# Antibody Fv variants against the Enorma DUF4176 domain-containing protein

Target sequence: MVKIDAWLPVGSVVHIEGDDGLVAVTGYMQQDAGSGRLWDYVGVPYPMGWQGPGKDVMFDRESVDCLYYVGMQDEDSVRMLDMLTATEPAYYQAKYETRTELGLPVDDVKARLAACKARRS

Starting Fv, with heavy chain (HC) and light chain (LC) each numbered sequentially: VH: EVQLVQSGAEVKKPGESLKISCKGSGYTDTDYRIGWVRQMPGKGLEWMGIIHPKHSLIRYSPSFQGQVTISADKSITTAYLQWSSLKASDTAMYYCARIDRRLFYAFDYWGQGTLVTVSS VL: DIVMTQTPLSSPVTLGQPASISCRSSQSLVLFNIPGSLSWLQQRPGQPPRLLIYKVSNRFSGVPDRFSGSGAGTDFTLKISRVEAEDVGVYYCMQSLFFIYTFGGGTKVEIK

A model of the two together, with the target as the first chain:
Amino acid sequence: MVKIDAWLPVGSVVHIEGDDGLVAVTGYMQQDAGSGRLWDYVGVPYPMGWQGPGKDVMFDRESVDCLYYVGMQDEDSVRMLDMLTATEPAYYQAKYETRTELGLPVDDVKARLAACKARRS
Amino acid sequence: EVQLVQSGAEVKKPGESLKISCKGSGYTDTDYRIGWVRQMPGKGLEWMGIIHPKHSLIRYSPSFQGQVTISADKSITTAYLQWSSLKASDTAMYYCARIDRRLFYAFDYWGQGTLVTVSS
Amino acid sequence: DIVMTQTPLSSPVTLGQPASISCRSSQSLVLFNIPGSLSWLQQRPGQPPRLLIYKVSNRFSGVPDRFSGSGAGTDFTLKISRVEAEDVGVYYCMQSLFFIYTFGGGTKVEIK
């Protein structure tokens, strides 16, 4: 479906596999307070926006099946996305360990880690 | 009640090897991580590394990578910190602490410490 | 690497008076929406450290309610509403983002 090797800017609007509606991206690299699970993105229901604690939508890059709008792209956005890319090795290592601890599938995370290590060599 | 019991104080000479231990009890789940923390005399706390014994996942602080070896024996709920060749600058108190993901990976319970003295 | 900077280095206080300890991170801990990566430890003289506060503001089991934590972004605070003799010791903030641990330099609380 959609293959995205780059991080989406804040304000991007996507559909997530299995979701009834659309989600606007509001943040990155989120940790669920209850389980400790790491998620690539956090967003809010589109077009309603933020609806209070516990209403945020957390999802992974692999769950995006349609891209409806790409958020604002300027020099600050590029710097943010570059920082996310630079953070990937530490992030995906932590995500791998957390998913292993929780007994969740790790294949996608291992692929991301391998890609990160290849870029650094 | 959760307890971490560390091996006793050590007096060593430079160049000698050493392996200290941290044994956990009072919990039945081996799915906790154990961290090692150094405290030099009169100084603050320094993270050395962590181990997740169940999955054999080990992380070292950059400052300690290659300087020590962290290991575990999950059959006896014990973590180890090891030097192949001690230096006088290794004189410090060494703590182990349990890491709980439900507390956002805070160090929830601490061992009593192992004092290591390295002098000629 | 995230550096945690604590102030003050020493906080002499009169019994029964409040104490306030600050911790500043070199990068926003909220930037990755992981505010719970900040905790506070107490080390009484001659004792190992013990956990006081996790997830910025949650008291660990057995910690008196005179201890409270707050903060966001890069700035975090531990408060002791009424200092007691048993509160003497060194206090450390600690962050654990992505299993990389960093301690603040410590703040000594003492009775004057």
């Amino acid at each position: 479906m959609v293959k995205i090797d780059a991080w989406l800017p804040v304000g991007s609007v996507v559909h997530i596999e299995g979701d009834d509606g659309l989600v606007a991206v509001t943040g990155y690299m989120q940790q669920d307070a209850g389980s400790g699970r790491l998620w690539d993105y956090v967003g809010v229901p589109y077009p309603m926006g933020w609806q209070g604690p516990g209403k945020d939508v957390m999802f992974d890059r692999e769950s995006v099946d349609c891209l409806y709008y790409v958020g604002m792209q300027d020099e600050d956005s590029v710097r943010m996305l570059d920082m996310l890319t630079a953070t990937e090795p530490a992030y995906y290592q932590a995500k791998y360990e957390t998913r292993t601890e929780l007994g969740l599938p790790v294949d996608d995370v291992k692929a991301r880690l391998a890609a990160c290590k290849a870029r650094r060599s | 009640e959760v307890q971490l019991v560390q091996s006793g104080a050590e007096v060593k000479k430079p160049g000698e090897s050493l392996k200290i231990s941290c044994k956990g009890s009072g919990y039945t789940d081996t799915d906790y991580r154990i961290g090692w923390v150094r405290q030099m005399p009169g100084k603050g706390l320094e993270w050395m590394g962590i181990i997740h014994p169940k999955h054999s996942l080990i992380r070292y602080s950059p400052s300690f990578q290659g300087q020590v070896t962290i290991s575990a024996d999950k059959s006896i709920t014990t973590a180890y910190l090891q030097w192949s060749s001690l230096k006088a600058s290794d004189t410090a108190m060494y703590y182990c602490a349990r890491i709980d993901r439900r507390l956002f990976y805070a160090f929830d319970y601490w061992g009593q410490g192992t004092l290591v003295t390295v002098s000629s | 690497d995230i550096v945690m900077t604590q102030t003050p280095l020493s906080s002499p206080v009169t019994l029964g008076q409040p104490a306030s300890i600050s911790c500043r991170s070199s990068q926003s801990l909220v930037l990755f929406n992981i505010p719970g990566s900040l905790s506070w430890l107490q080390q009484r003289p001659g004792q190992p450290p013990r956990l006081l506060i996790y997830k910025v503001s949650n008291r660990f089991s057995g910690v008196p309610d005179r201890f409270s934590g707050s903060g966001a972004g890069t700035d975090f605070t531990l408060k002791i509403s009424r200092v007691e003799a048993e509160d003497v010791g060194v206090y450390y903030c600690m962050q654990s983002l992505f299993f990389i641990y960093t301690f603040g330099g410590g703040t000594k609380v003492e009775i004057k």

All structures and binding outcomes here are computer predictions, not measurements.

## The light-chain loops and the target's acidic helix

The first variant combines LC Phe32Arg in CDR-L1 with LC Phe99Gly in CDR-L3 and is predicted to diminish binding sharply. In the starting design, LC Phe32 rests against target Met29, Leu84 and Thr87, while LC Phe99 covers target Ala94 and Glu97. The variant cannot be placed reliably on the target. Losing nonpolar contact is a likely cause, though either swap could be responsible. The starting sequence remains the working design.

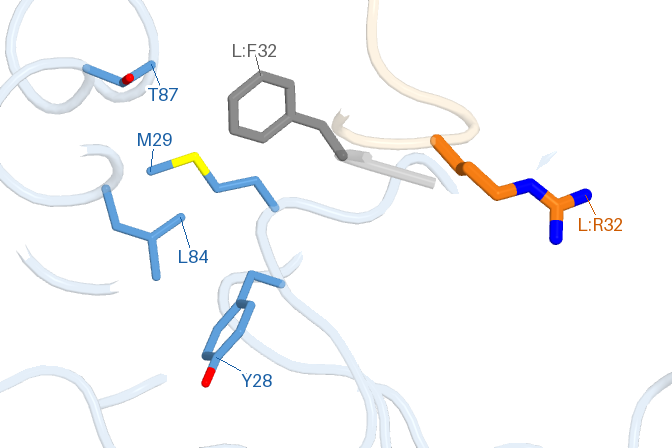
LC Phe32Arg near target Tyr28, Met29, Leu84 and Thr87, with the old side chain gray, the new one orange and target residues blue. Only one of the repeated predictions is pictured each time, with dashes for its possible hydrogen bonds; the text goes by what most predictions agree on, which may be fewer bonds.

HC Asp31Lys, in CDR-H1, is expected to enhance affinity. The aspartate holds a negative charge close to target Glu101, whereas the lysine makes no lasting contact, so the benefit probably comes from relieving repulsion. Other contacts shift too: LC Asn33 gains a backbone hydrogen bond with target Met29, and HC Arg101 loses its salt bridge to target Glu101. The swap enters the working design.

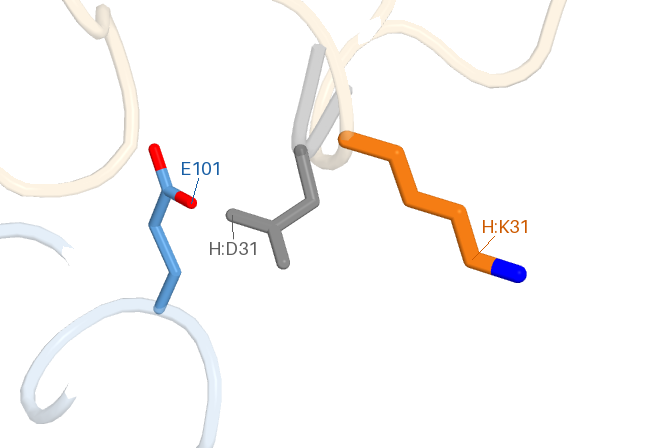
HC Asp31Lys beside target Glu101.

LC Phe99Asn leaves predicted binding about the same. The ring's contact with target Ala94 and Glu97 gives way to a hydrogen bond to that glutamate, which in turn loses its salt bridge with HC Arg33. The gain and losses may cancel, and the swap is not kept.

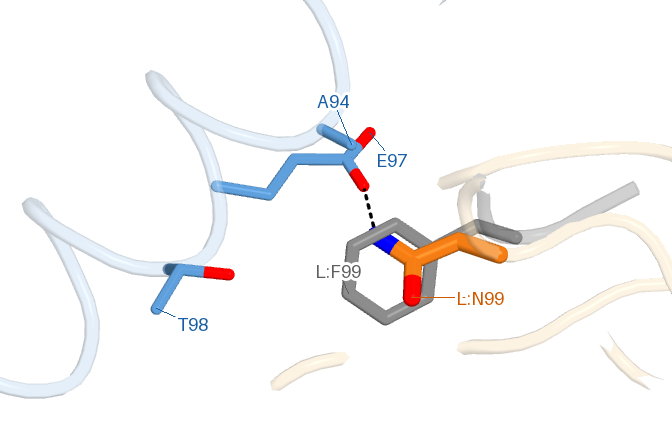
LC Phe99Asn with target Ala94, Glu97 and Thr98.

Next door in CDR-L3, LC Phe98Leu is predicted to boost binding greatly. Phenylalanine spreads over target Thr87, Ala90, Tyr91 and Ala94, while leucine touches just the alanines. HC Arg101 also gains a hydrogen bond to the backbone of target Gly34. A smaller nonpolar side chain may sit more comfortably against this helix face, although the contacts alone do not explain so large a gain. The working design takes the leucine.

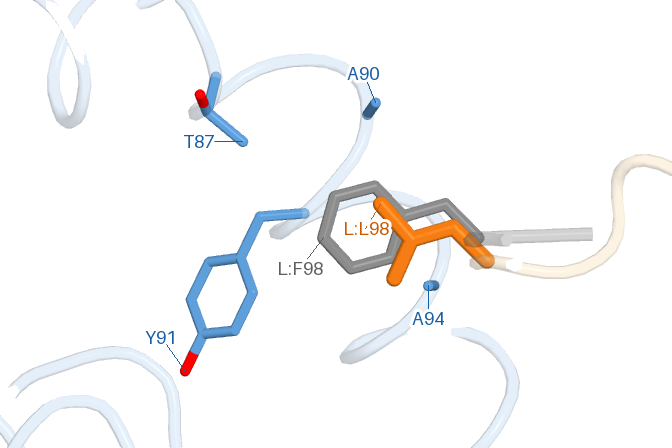
LC Phe98Leu against target Thr87, Ala90, Tyr91 and Ala94.

## The heavy-chain loops and CDR-L1

Pairing HC Leu57Asn in CDR-H2 with LC Leu31Arg in CDR-L1 is computed to be highly unfavorable. HC Leu57 lies across target Tyr96, Glu97 and Thr100, of which asparagine reaches only Glu97. At LC 31, contact moves from target Thr87 to Met80. Both swaps put a polar group where leucine supplies nonpolar surface, and their effects cannot be separated here.

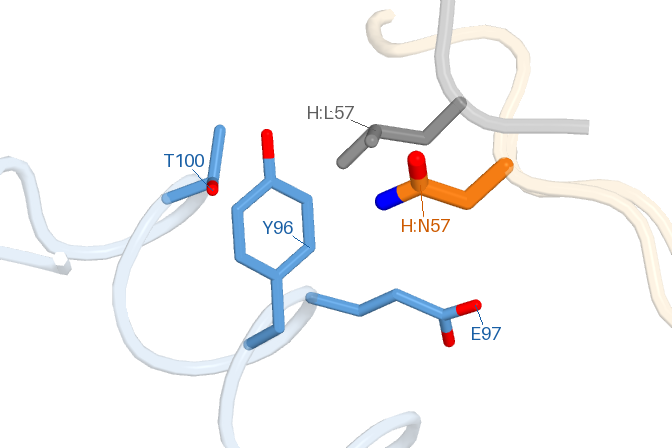
HC Leu57Asn with target Tyr96, Glu97 and Thr100.

A variant carrying HC Arg33Trp in CDR-H1 and LC Val30Glu in CDR-L1 is expected to reduce affinity severely. HC Arg33 forms salt bridges with target Glu97 and Glu101, which tryptophan cannot do. LC Val30 has no persistent target contact, but glutamate there adds negative charge to a binder facing an acidic site. No dependable bound arrangement emerges, so either swap or both may be at fault.

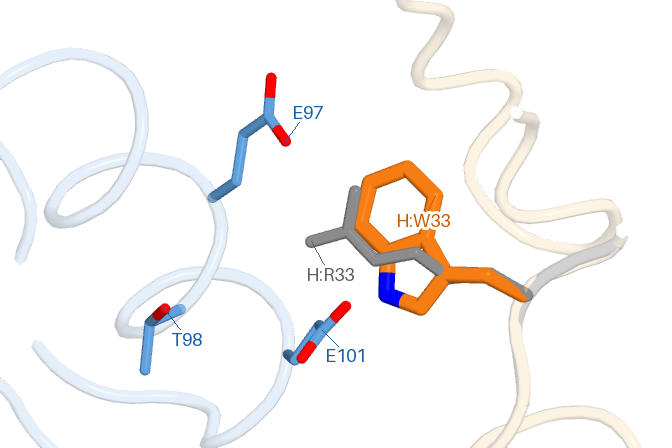
HC Arg33Trp overlaid on the earlier design's pose, near target Glu97, Thr98 and Glu101.

HC Arg33Thr, on its own, is expected to hurt badly. Threonine is short and neutral, so it cannot reproduce the salt bridges to target Glu97 and Glu101, and the variant's position on the target is uncertain. This suggests that the glutamates need a partner long enough to reach them. The working design keeps arginine.

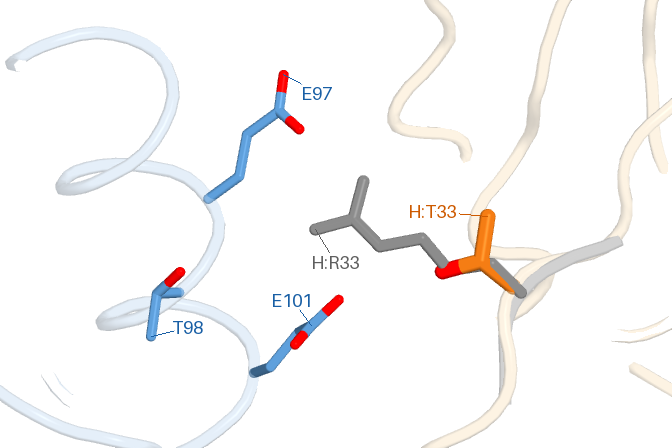
HC Arg33Thr overlaid on the earlier design's pose, with target Glu97, Thr98 and Glu101.

HC Leu57Phe is computed to be roughly neutral. The ring meets target Tyr96, Glu97 and Thr100, just as leucine does. The site seems to accept either hydrophobic side chain without rewarding extra bulk, and leucine stays.

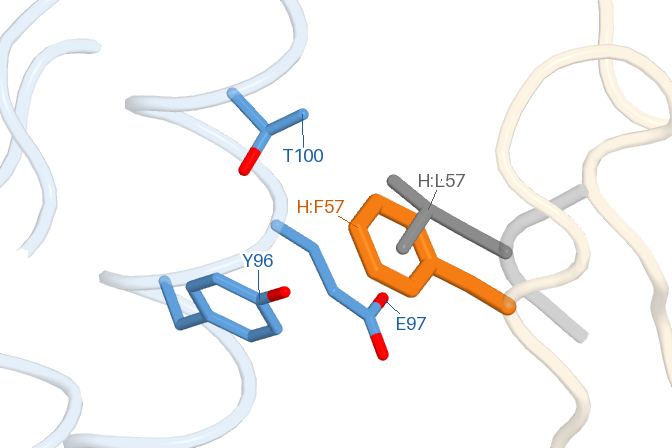
HC Leu57Phe against target Tyr96, Glu97 and Thr100.

In CDR-H3, HC Phe104Tyr makes little difference to expected affinity. Either ring only grazes target Ala33, and the added hydroxyl finds no partner on the target. The swap is not carried forward.

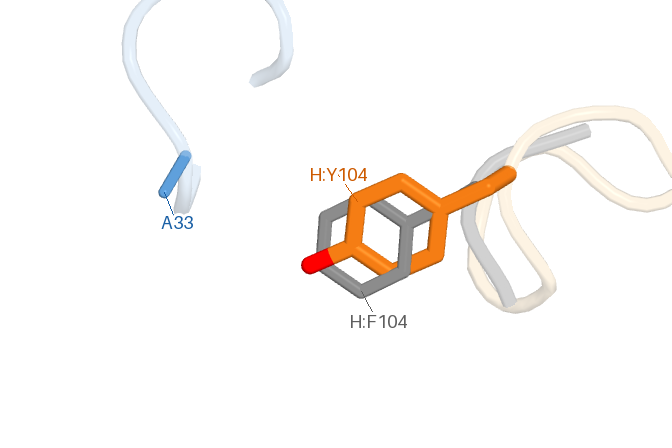
HC Phe104Tyr near target Ala33.

## The methionine-rich patch and the helix around Ala94

LC Phe32Met is predicted to diminish binding substantially. In the working design, the ring spans target Met29, Met80, Met83, Leu84 and Thr87, but methionine holds on to only Met29 and Met80. Neighboring LC Asn33 also loses its hydrogen bonds to the backbone of target Tyr28 and Met29, and new CDR-H3 contacts evidently do not compensate. The broad, rigid ring may both cover this patch and steady the loop.

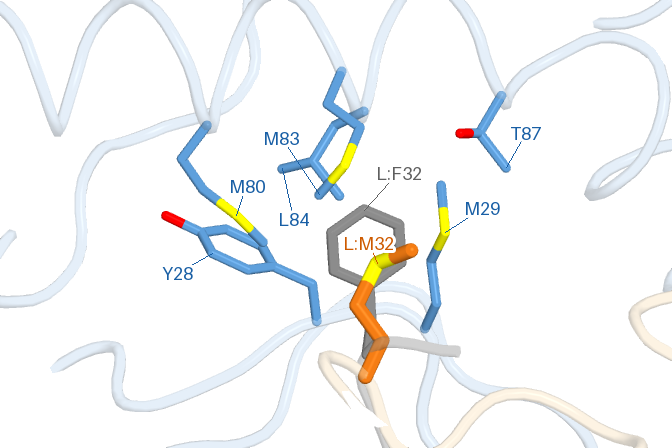
LC Phe32Met among target Tyr28, Met29, Met80, Met83, Leu84 and Thr87.

LC Leu98Asp is computed to be strongly unfavorable. Leucine sits against target Ala90 and Ala94, whose methyl groups offer nothing to a carboxylate, and the variant yields no trustworthy complex. Burying an unpaired charge is the likely penalty. Taken with the phenylalanine result, this points to a preference for a medium-sized nonpolar side chain.

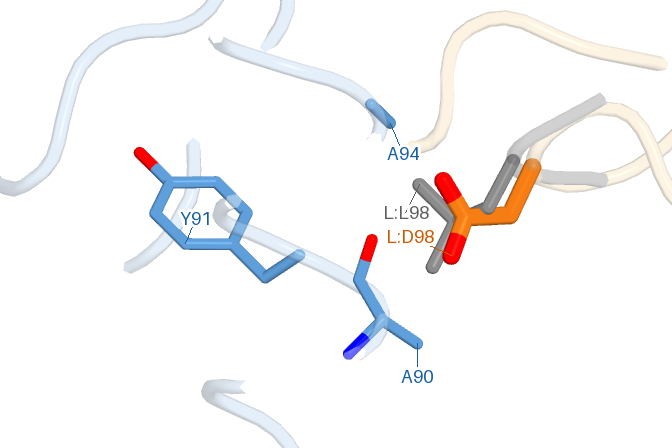
LC Leu98Asp overlaid on the earlier design's pose, by target Ala90, Tyr91 and Ala94.

With HC Arg59Leu in CDR-H2, affinity is expected to fall steeply. Arginine lies along target Glu97 and forms a salt bridge with it, while the leucine variant has no well-defined binding mode. A purely nonpolar side chain probably serves this charged part of the helix poorly.

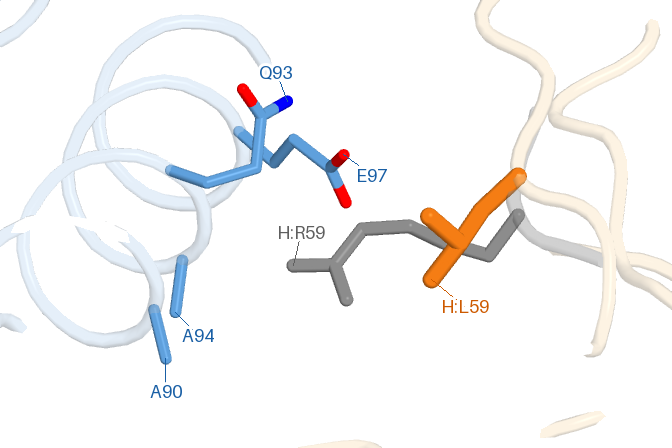
HC Arg59Leu overlaid on the earlier design's pose, near target Ala90, Gln93, Ala94 and Glu97.

A variant carrying HC Arg33Trp and LC Phe99Arg is predicted to boost binding. Where LC Phe99 touches only target Ala94, arginine forms salt bridges with target Glu97 and Glu101 and hydrogen bonds to target Thr98 and the Ala94 backbone. HC Trp33 gives up the old salt bridges but lies against both glutamates and donates a hydrogen bond to target Glu101, as HC Tyr105 now does too.

In effect, the positive charge moves from HC to LC. That may be why tryptophan is accommodated here and not alongside LC Val30Glu, but neither swap is tested alone, so the credit belongs to the pair. Both join the working design.

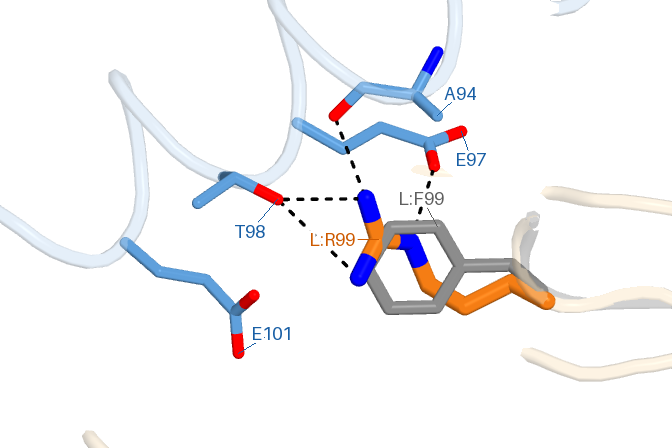
LC Phe99Arg with target Ala94, Glu97, Thr98 and Glu101.

## The CDR-H2 and CDR-L1 flanks

Together, HC Arg59Ser and LC Phe32Tyr are expected to hurt considerably. Serine loses the contact with target Gln93 and the salt bridge to target Glu97, which it merely brushes. Tyrosine preserves most of the ring's contacts and adds hydrogen bonds to target Thr87 and the Met83 backbone. The lost arginine is a plausible cause, but a hydroxyl in the nonpolar patch could also carry a cost.

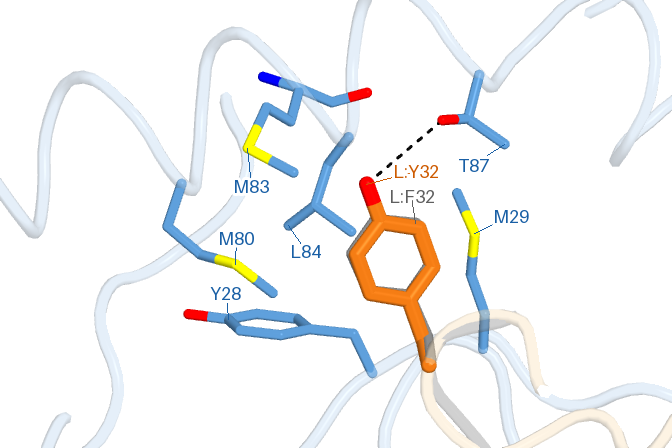
LC Phe32Tyr among target Tyr28, Met29, Met80, Met83, Leu84 and Thr87.

LC Leu31Asn is expected to reduce affinity. Leucine rests on target Thr87, whereas asparagine only skims that residue and target Met29. The side chains are similar in size, so the loss probably reflects weaker nonpolar contact.

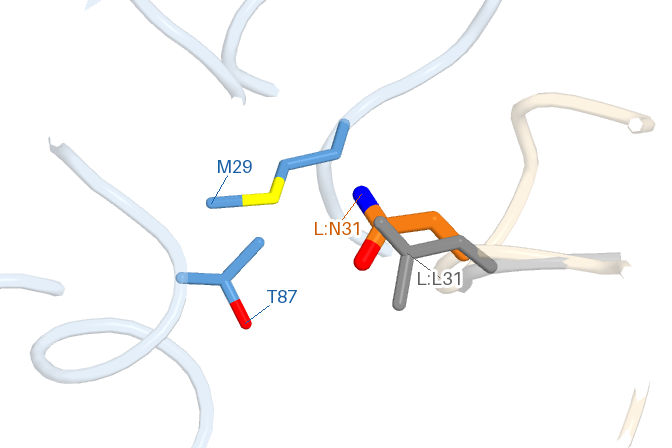
LC Leu31Asn beside target Met29 and Thr87.

The charge reversal HC Arg59Glu is computed to be unfavorable. Glutamate gains a hydrogen bond to target Gln93, but replaces the salt bridge to target Glu97 with a close approach of like charges. The penalty is milder than for leucine, perhaps because of that hydrogen bond or because LC Arg99 now also pairs with target Glu97.

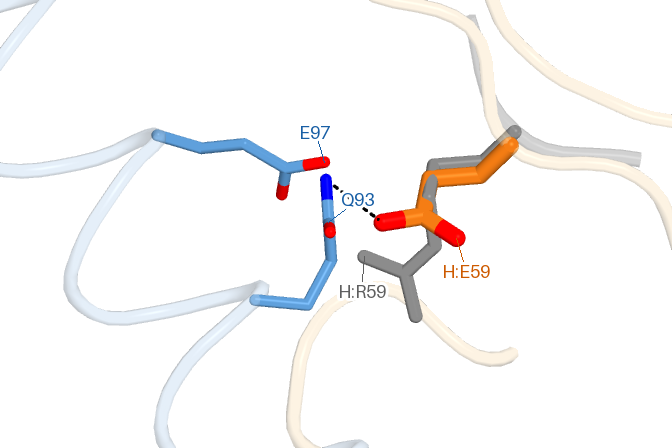
HC Arg59Glu with target Gln93 and Glu97.

LC Phe32Leu is predicted to diminish binding. Leucine retains target Met29, Met80 and Met83 and picks up Tyr28, but like methionine it misses target Leu84 and Thr87. Hydrophobicity alone appears insufficient without the ring's reach, and phenylalanine stays.

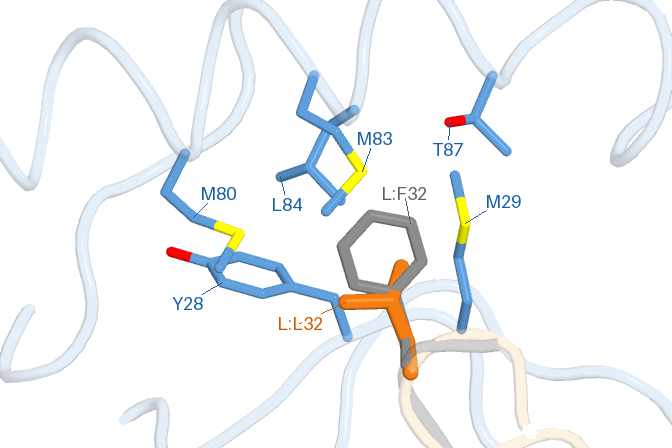
LC Phe32Leu among target Tyr28, Met29, Met80, Met83, Leu84 and Thr87.

## The whole interface

The best design overall carries HC Asp31Lys, HC Arg33Trp, LC Phe98Leu and LC Phe99Arg, and is predicted to bind far better than the start, with a confidently modelled interface.

Final sequence: VH: EVQLVQSGAEVKKPGESLKISCKGSGYTDTKYWIGWVRQMPGKGLEWMGIIHPKHSLIRYSPSFQGQVTISADKSITTAYLQWSSLKASDTAMYYCARIDRRLFYAFDYWGQGTLVTVSS VL: DIVMTQTPLSSPVTLGQPASISCRSSQSLVLFNIPGSLSWLQQRPGQPPRLLIYKVSNRFSGVPDRFSGSGAGTDFTLKISRVEAEDVGVYYCMQSLLRIYTFGGGTKVEIK

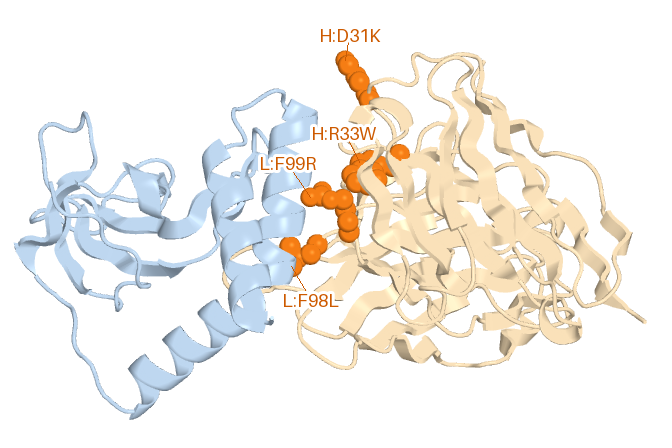
The final complex, with the target pale blue, the binder pale orange and side chains that differ from the start as orange spheres.

Around target Glu97 and Glu101, the predictions favor long, positively charged side chains and hydrogen-bond donors: arginine at HC 59, and arginine at LC 99 paired with tryptophan at HC 33. They disfavor acidic residues at HC 31 or HC 59, and removing HC Arg33 without supplying another partner for the glutamates.

Elsewhere they favor nonpolar side chains of matching shape. Phenylalanine at LC 32 covers the methionine-rich patch, with leucine at LC 31 beside it, while LC Asn33 and Ile34 bond to the target backbone around Met29. Leucine at LC 98 suits target Ala90 and Ala94, and either leucine or phenylalanine serves at HC 57. The swaps to avoid are those that remove the ring at LC 32, make LC 31 polar, or put a bulky ring or a negative charge at LC 98.